The target is KVU_2584, a UPF0102 family protein from Rhodobacterales, or possibly one domain of it. Its site combines a helical stretch, strand residues and loops, including the chain's tail. The binder is a nanobody.

Target sequence: MTDLRMTGGLRNHLQGAAAEAAVLRHYEALGARLLHSRWRGRAGEIDLILQQGDLTIFVEVKSAASFDRAAFSIQPGQAARILRAAEEFMAGRLADLRIDLALVDGQGHVHVIENAFFA

Starting nanobody: ELQLVESGGGLVQAGGSLTVSCAASGFTISDYATGWSRQAPGKERELVAYINSDGNPSYEDTVKGRFTISRDNAKNTLYLQMNSLKPEDTAMYYCARPSLGRNIRIYWGQGTQVTVSG

Predicted structure:
């Protein structure tokens, strides 16, 4: 097993993958299955794409030392970018979709906000 | 209704000090995490510091030891005391309150410009 307590770039990538894995486990426990991880469309990358029955769920994953810190990482325009990428993935299919925000704290706890980015 | 109004920005020489303020209305500042982010020209907005509802501050590494966040609950006001300012601290400084309810967003103020000349 490689020690990955390294410089910021590798540390950030490993932390992101661990956070995505924790989020995936959370959704799998609820009956969803993974379609794609880190799917890249023309509008950008989607962290996780899942299927739960007829519902396609697009998940943005944010991790930090605390949920409060993770909440400050929301960027202007992020909601529109994720929506455009999700619409690209759906390719005009008449199917239900949902865009969620999953927060992961420094201990691996997961908090999901369904239907994020609309208000 | 809900408003965040920053003030106190200006021009300061490198090594100098400046305090910016954020007057909050429409909510009680001690009930929420609140903080300061900044945006330099051509860069993304980045968190600088925040204080959680319990009153515990947190700082980004680039400002730790130089900046102090605090709040005055009686005045419903958030402060950022900036010491040992560097030209790279030049940015528009925004007061922020995240909302993690059903519709996630960050409430922002209008910003106050801080310019640090060498």
């Amino acid at each position: 097993m490689t020690d990955l307590r390294m410089t910021g770039g590798l540390r950030n990538h490993l932390q992101g993958a661990a956070a995505e894995a924790a989020v995936l486990r959370h959704y799998e426990a609820l009956g969803a299955r993974l379609l794609h991880s880190r799917w890249r469309g023309r509008a950008g990358e989607i962290d996780l794409i899942l299927q739960q029955g007829d519902l396609t769920i697009f998940v943005e994953v944010k991790s930090a030392a605390s949920f409060d810190r993770a909440a400050f990482s929301i960027q202007p325009g992020q909601a529109a970018r994720i929506l455009r990428a999700a619409e690209e993935f759906m390719a005009g299919r008449l199917a239900d979709l949902r865009i969620d925000l999953a927060l992961v704290d420094g201990q691996g706890h997961v908090h999901v906000i369904e239907n994020a980015f609309f208000a | 209704e809900l408003q965040l109004v920053e003030s106190g920005g200006g021009l300061v020489q490198a090594g100098g000090s400046l305090t910016v303020s954020c007057a909050a209305s429409g909510f009680t500042i001690s009930d929420y995490a609140t903080g300061w982010s900044r945006q330099a020209p051509g860069k993304e907005r980045e968190l600088v510091a925040y204080i959680n509802s319990d009153g515990n501050p947190s700082y980004e590494d680039t400002v730790k030891g130089r900046f102090t966040i605090s709040r005055d609950n009686a005045k419903n006001t958030l402060y950022l005391q900036m010491n040992s300012l560097k030209p790279e601290d030049t940015a528009m400084y925004y007061c922020a309150r995240p909302s993690l309810g059903r519709n996630i967003r960050i409430y922002w103020g209008q910003g106050t410009q801080v310019t640090v000349s060498g």

Numbering is sequential along each chain and follows no antibody scheme. However plausible, the structures and binding effects here are computed, not measured.

At the start, binder L47 and Y50 lie against target R69 and F72, and binder E60 forms a salt bridge with that arginine. CDR3 covers hydrophobic target residues including A71, F72, I74 and L101. Each variant edits the working design, the best nanobody so far.

What does P98L do in CDR3?

Prediction: The effect is neutral, and proline stays. Leucine keeps the contacts with target A71 and F72 and reaches target D68, which binder A33 lets go. Despite small gains elsewhere, this may amount to an even trade.

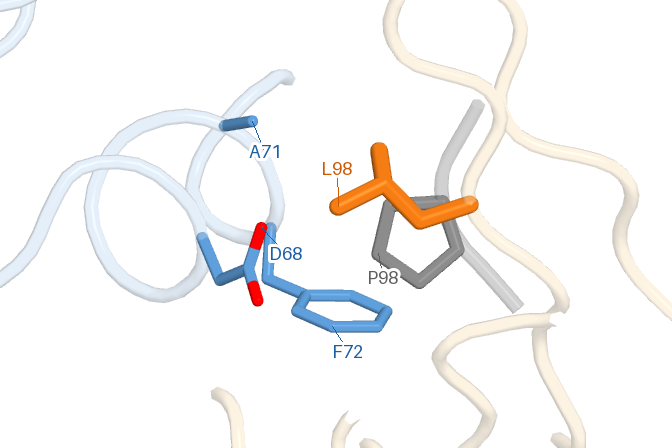
P98L is shown with the old side chain in gray, the new in orange, and target D68, A71 and F72 in blue. Throughout, dashed lines are the polar contacts of just the one model drawn; a bond that most other predictions lack is treated as absent in the text.

What about G35F/R105Y, which adds aromatic rings to CDR1 and CDR3?

Prediction: The effect is negative, so neither is kept. Binder G35 only grazes target F72, and binder R105 has no lasting contact. The variant cannot be placed reliably; a ring replacing glycine might crowd the interface, but either edit could be responsible.

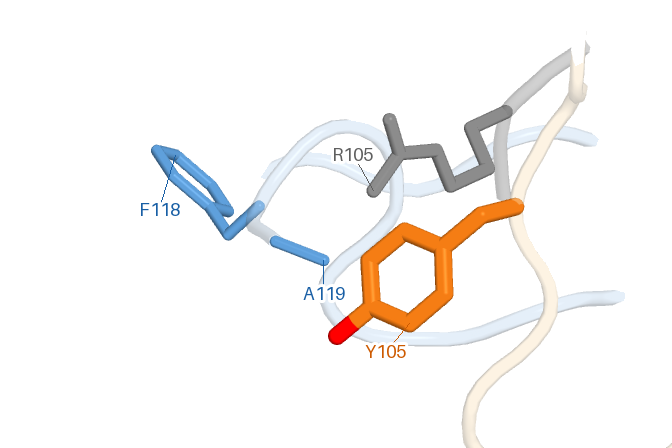
R105Y is shown near target F118 and A119, with the variant laid onto the earlier design's pose.

How does R105K fare?

Prediction: Its effect is neutral, and arginine remains. Neither positively charged side chain engages the target steadily, which may explain the tolerance, although binder L100 loses touch with target L103.

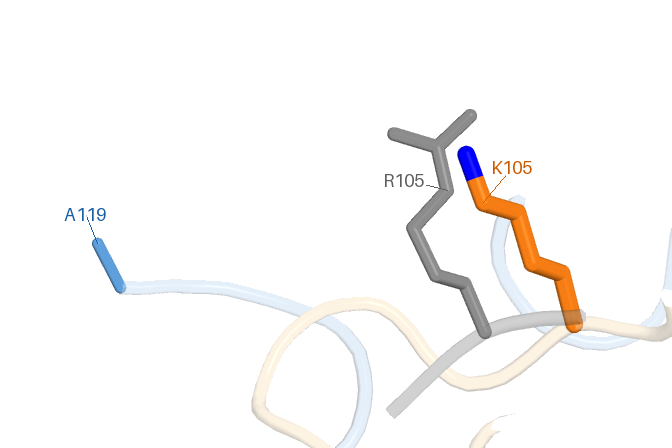
R105K is shown near target A119.

What happens with A33I/P98I?

Prediction: The pair has a negative effect and is dropped. Binder A33 in CDR1 meets target D68, while binder P98 meets target A71 and F72. Branched isoleucines may fit poorly against this helix, though no dependable pose emerges to show it.

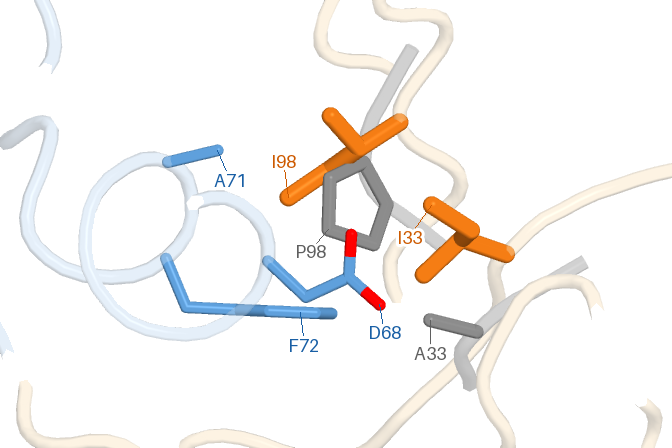
A33I/P98I is shown with target D68, A71 and F72.

What comes of G101L in CDR3?

Prediction: The effect is negative, and glycine stays. It only brushes target I113, and with leucine the binding pose becomes uncertain. The loop may need glycine's backbone freedom.

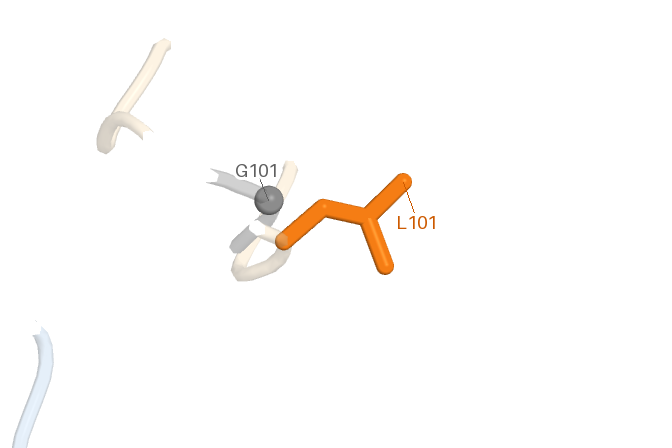
G101L is shown with no target residue close enough to draw.

How does P98L/I106L compare?

Prediction: The effect is positive, and both edits enter the working design. Binder L98 spans target D68, A71 and F72, while binder position 106 keeps target F72 but loses I74. Among other shifts, binder E44 and R45 reach target Q75 and P76. Since P98L alone is neutral, I106L seems to matter, by itself or with L98, perhaps by changing how the nanobody settles around the phenylalanine ring.

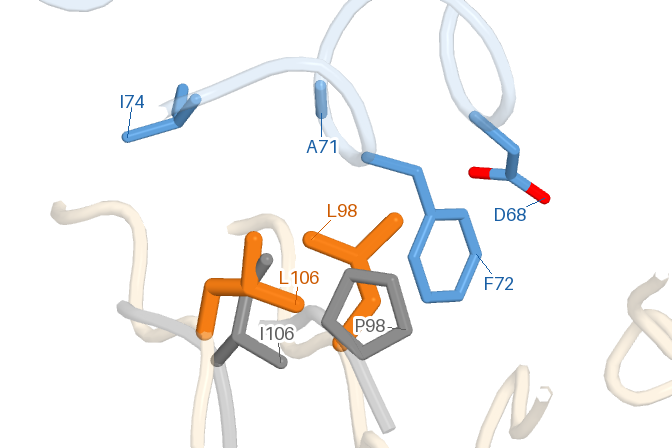
P98L/I106L is shown with target D68, A71, F72 and I74.

What does L98E/I104L do?

Prediction: Its effect is negative, and it is set aside. In the working design, binder L98 covers the helix, while binder I104 nestles among target A71, I74, L101, A116 and F117. The variant has no reliable pose. Burying a charge beside target F72 could be costly, as could reshaping binder residue 104.

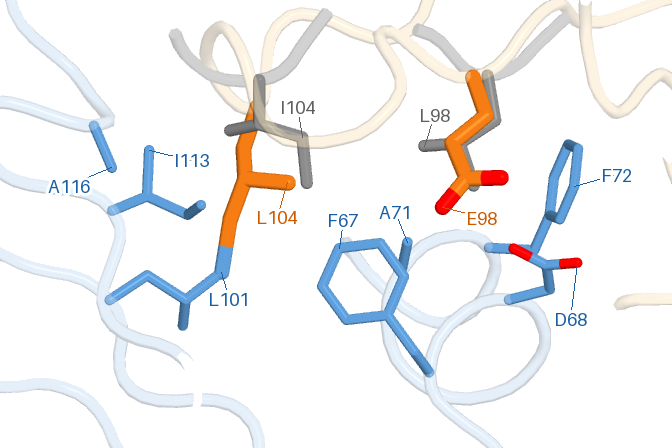
L98E/I104L is shown with target residues including D68, F72, L101 and A116.

And N56T/L98I/N103R?

Prediction: Together they have a negative effect, and none is retained. Binder N56 has no steady contact, L98 lies on the target helix, and binder N103 hydrogen-bonds to the backbone of target N115 and F118. The new contacts are uncertain. Isoleucine at binder position 98 again accompanies a setback, but again with other edits.

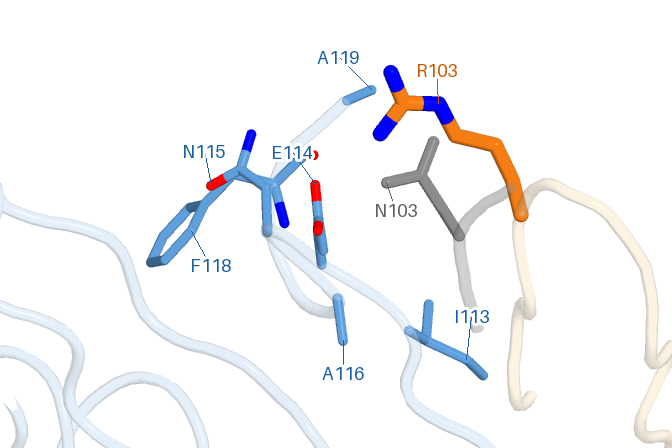
N103R is shown near target N115, A116 and F118, with the variant laid onto the earlier design's pose.

What follows from L100I/N103W?

Prediction: A positive effect makes this the working design. Binder position 100 moves from target L103 to A71. Binder W103 gives up the hydrogen bond to target N115 but keeps the one to F118 and also rests against that residue. Elsewhere, binder S58 and Y59 gain hydrogen bonds to target R69, and binder I104 regains target I113. Better hydrophobic cover of the tail may help, though the edits' contributions cannot be separated.

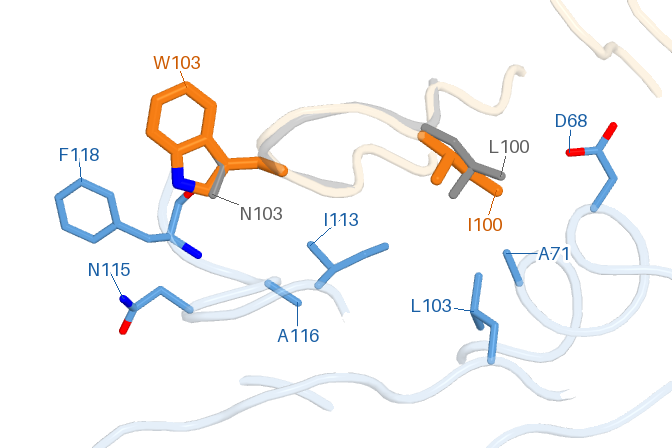
L100I/N103W is shown with target residues including A71, L103, N115 and F118.

What does W103M change?

Prediction: The effect is neutral, so tryptophan stays. Methionine loses the hydrogen bond to the backbone of target F118 but touches both F118 and A119, which may compensate.

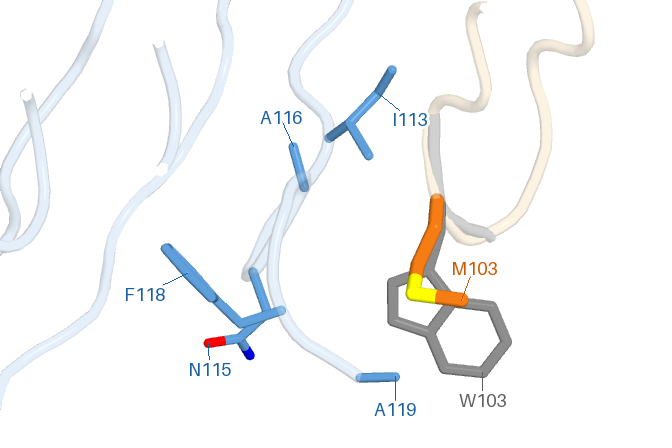
W103M is shown near target A116, F118 and A119.

How about I104V?

Prediction: The effect is positive, and valine is carried forward. It keeps target I74, L101, A116 and F117, along with the backbone hydrogen bond to A116, while releasing target A71 and I113. Lost contacts do not explain a gain; perhaps the smaller branched side chain sits more comfortably in this hydrophobic patch.

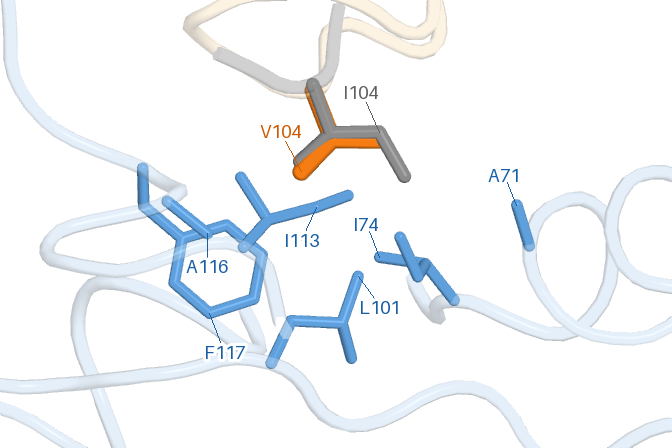
I104V is shown among target A71, I74, L101, I113, A116 and F117.

What is the result of P57T/W103M?

Prediction: With a neutral effect, the working design stands. Binder position 57 in CDR2 has no steady contact either way. Binder W103 now rests only on target A119, and methionine adds target A116 and F118 without evident benefit.

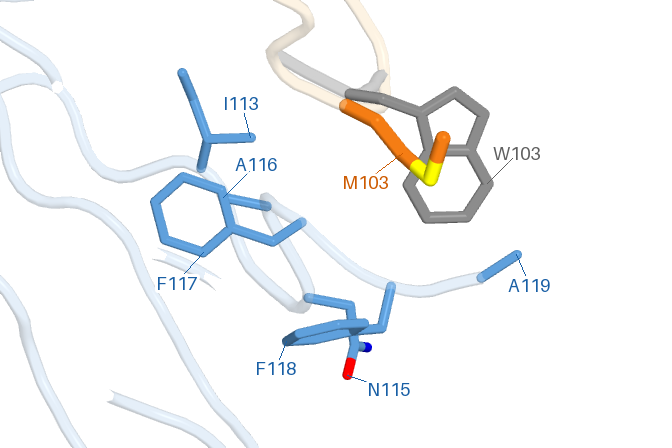
W103M is shown beside target A116, F118 and A119.

What about S53R/W103M?

Prediction: The effect is again neutral, and neither edit is adopted. Like serine, arginine at binder position 53 finds no lasting partner on the target. Methionine extends the contact from target A119 to F118.

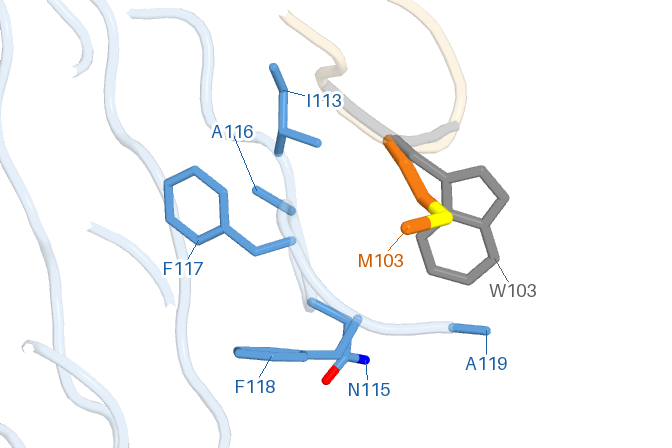
W103M is shown with target I113 and N115 through A119.

How does D54G/P57T/W103M fare?

Prediction: Its effect is neutral, leaving the working design unchanged. Neither CDR2 position holds the target before or after, which may be why the edits are tolerated. Methionine once more adds target A116 and F118.

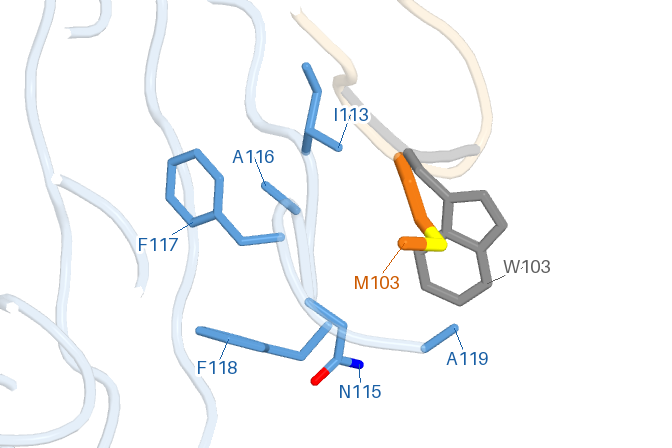
W103M is shown alongside target I113 and N115 through A119.

What happens with I29L/S58I/W103M?

Prediction: The effect is positive, and all three edits are kept. Binder position 29 in CDR1 has no steady contact in either form, binder positions 58 and 59 lose their hydrogen bonds to target R69, and methionine covers target A116, F118 and A119. These contacts do not explain the gain. Because the other W103M variants are neutral, it probably involves I29L, S58I or the combination.

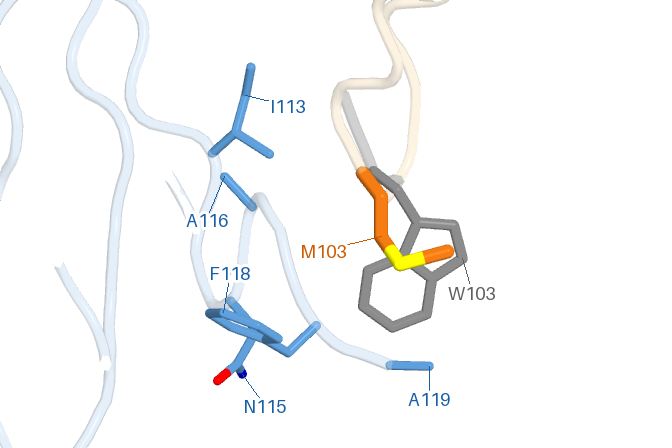
W103M is shown near target I113, N115, A116, F118 and A119.

What does Y50A/V104M do?

Prediction: The effect is strongly negative, and both edits are discarded. Binder Y50 hydrogen-bonds to target S66 and lies against target R69 and F72, while binder V104 fits against target I74 and L101. No trustworthy pose remains. Removing the ring may leave a gap, and methionine may overfill valine's space, but neither edit is tested alone.

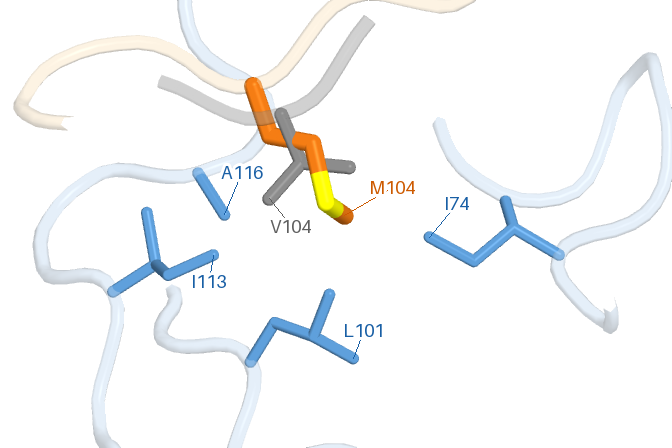
V104M is shown with target I74, L101, I113 and A116.

The best design overall carries I29L/S58I/P98L/L100I/N103M/I104V/I106L. It is predicted to be far better than the start, with a confidently modelled interface.

Final nanobody: ELQLVESGGGLVQAGGSLTVSCAASGFTLSDYATGWSRQAPGKERELVAYINSDGNPIYEDTVKGRFTISRDNAKNTLYLQMNSLKPEDTAMYYCARLSIGRMVRLYWGQGTQVTVSG

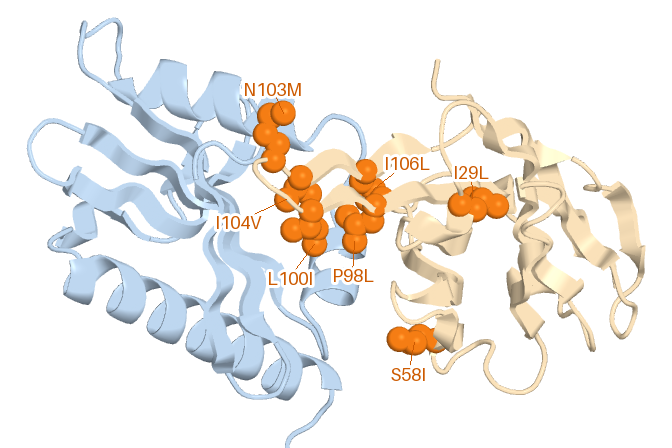
The final complex is shown with the target in pale blue, the binder in pale orange, and side chains that differ from the start as orange spheres.

What does this target want from a binder?

The predictions favor well-fitted hydrophobic side chains around target A71, F72 and I74, supplied here by binder L98, I100 and L106 alongside A33 and L47. Polar contacts border this patch: binder Y50 bonds to target S66, and binder E60 pairs with target R69. The binder's framework residues E44, R45 and W108 meet the target loop at Q75 and P76.

The clearest single preference is valine over isoleucine at binder position 104, where the side chain meets target I74 and L101 and the backbone pairs with target A116. At binder position 103, methionine and tryptophan serve about equally against the target's tail.

The predictions discourage leucine in place of binder G101. With less certainty, since these edits come in combinations, they also discourage bulk at binder positions 33 and 35, isoleucine or glutamate at 98, arginine at 103, leucine or methionine at 104, tyrosine at 105, and loss of the binder's Y50 ring.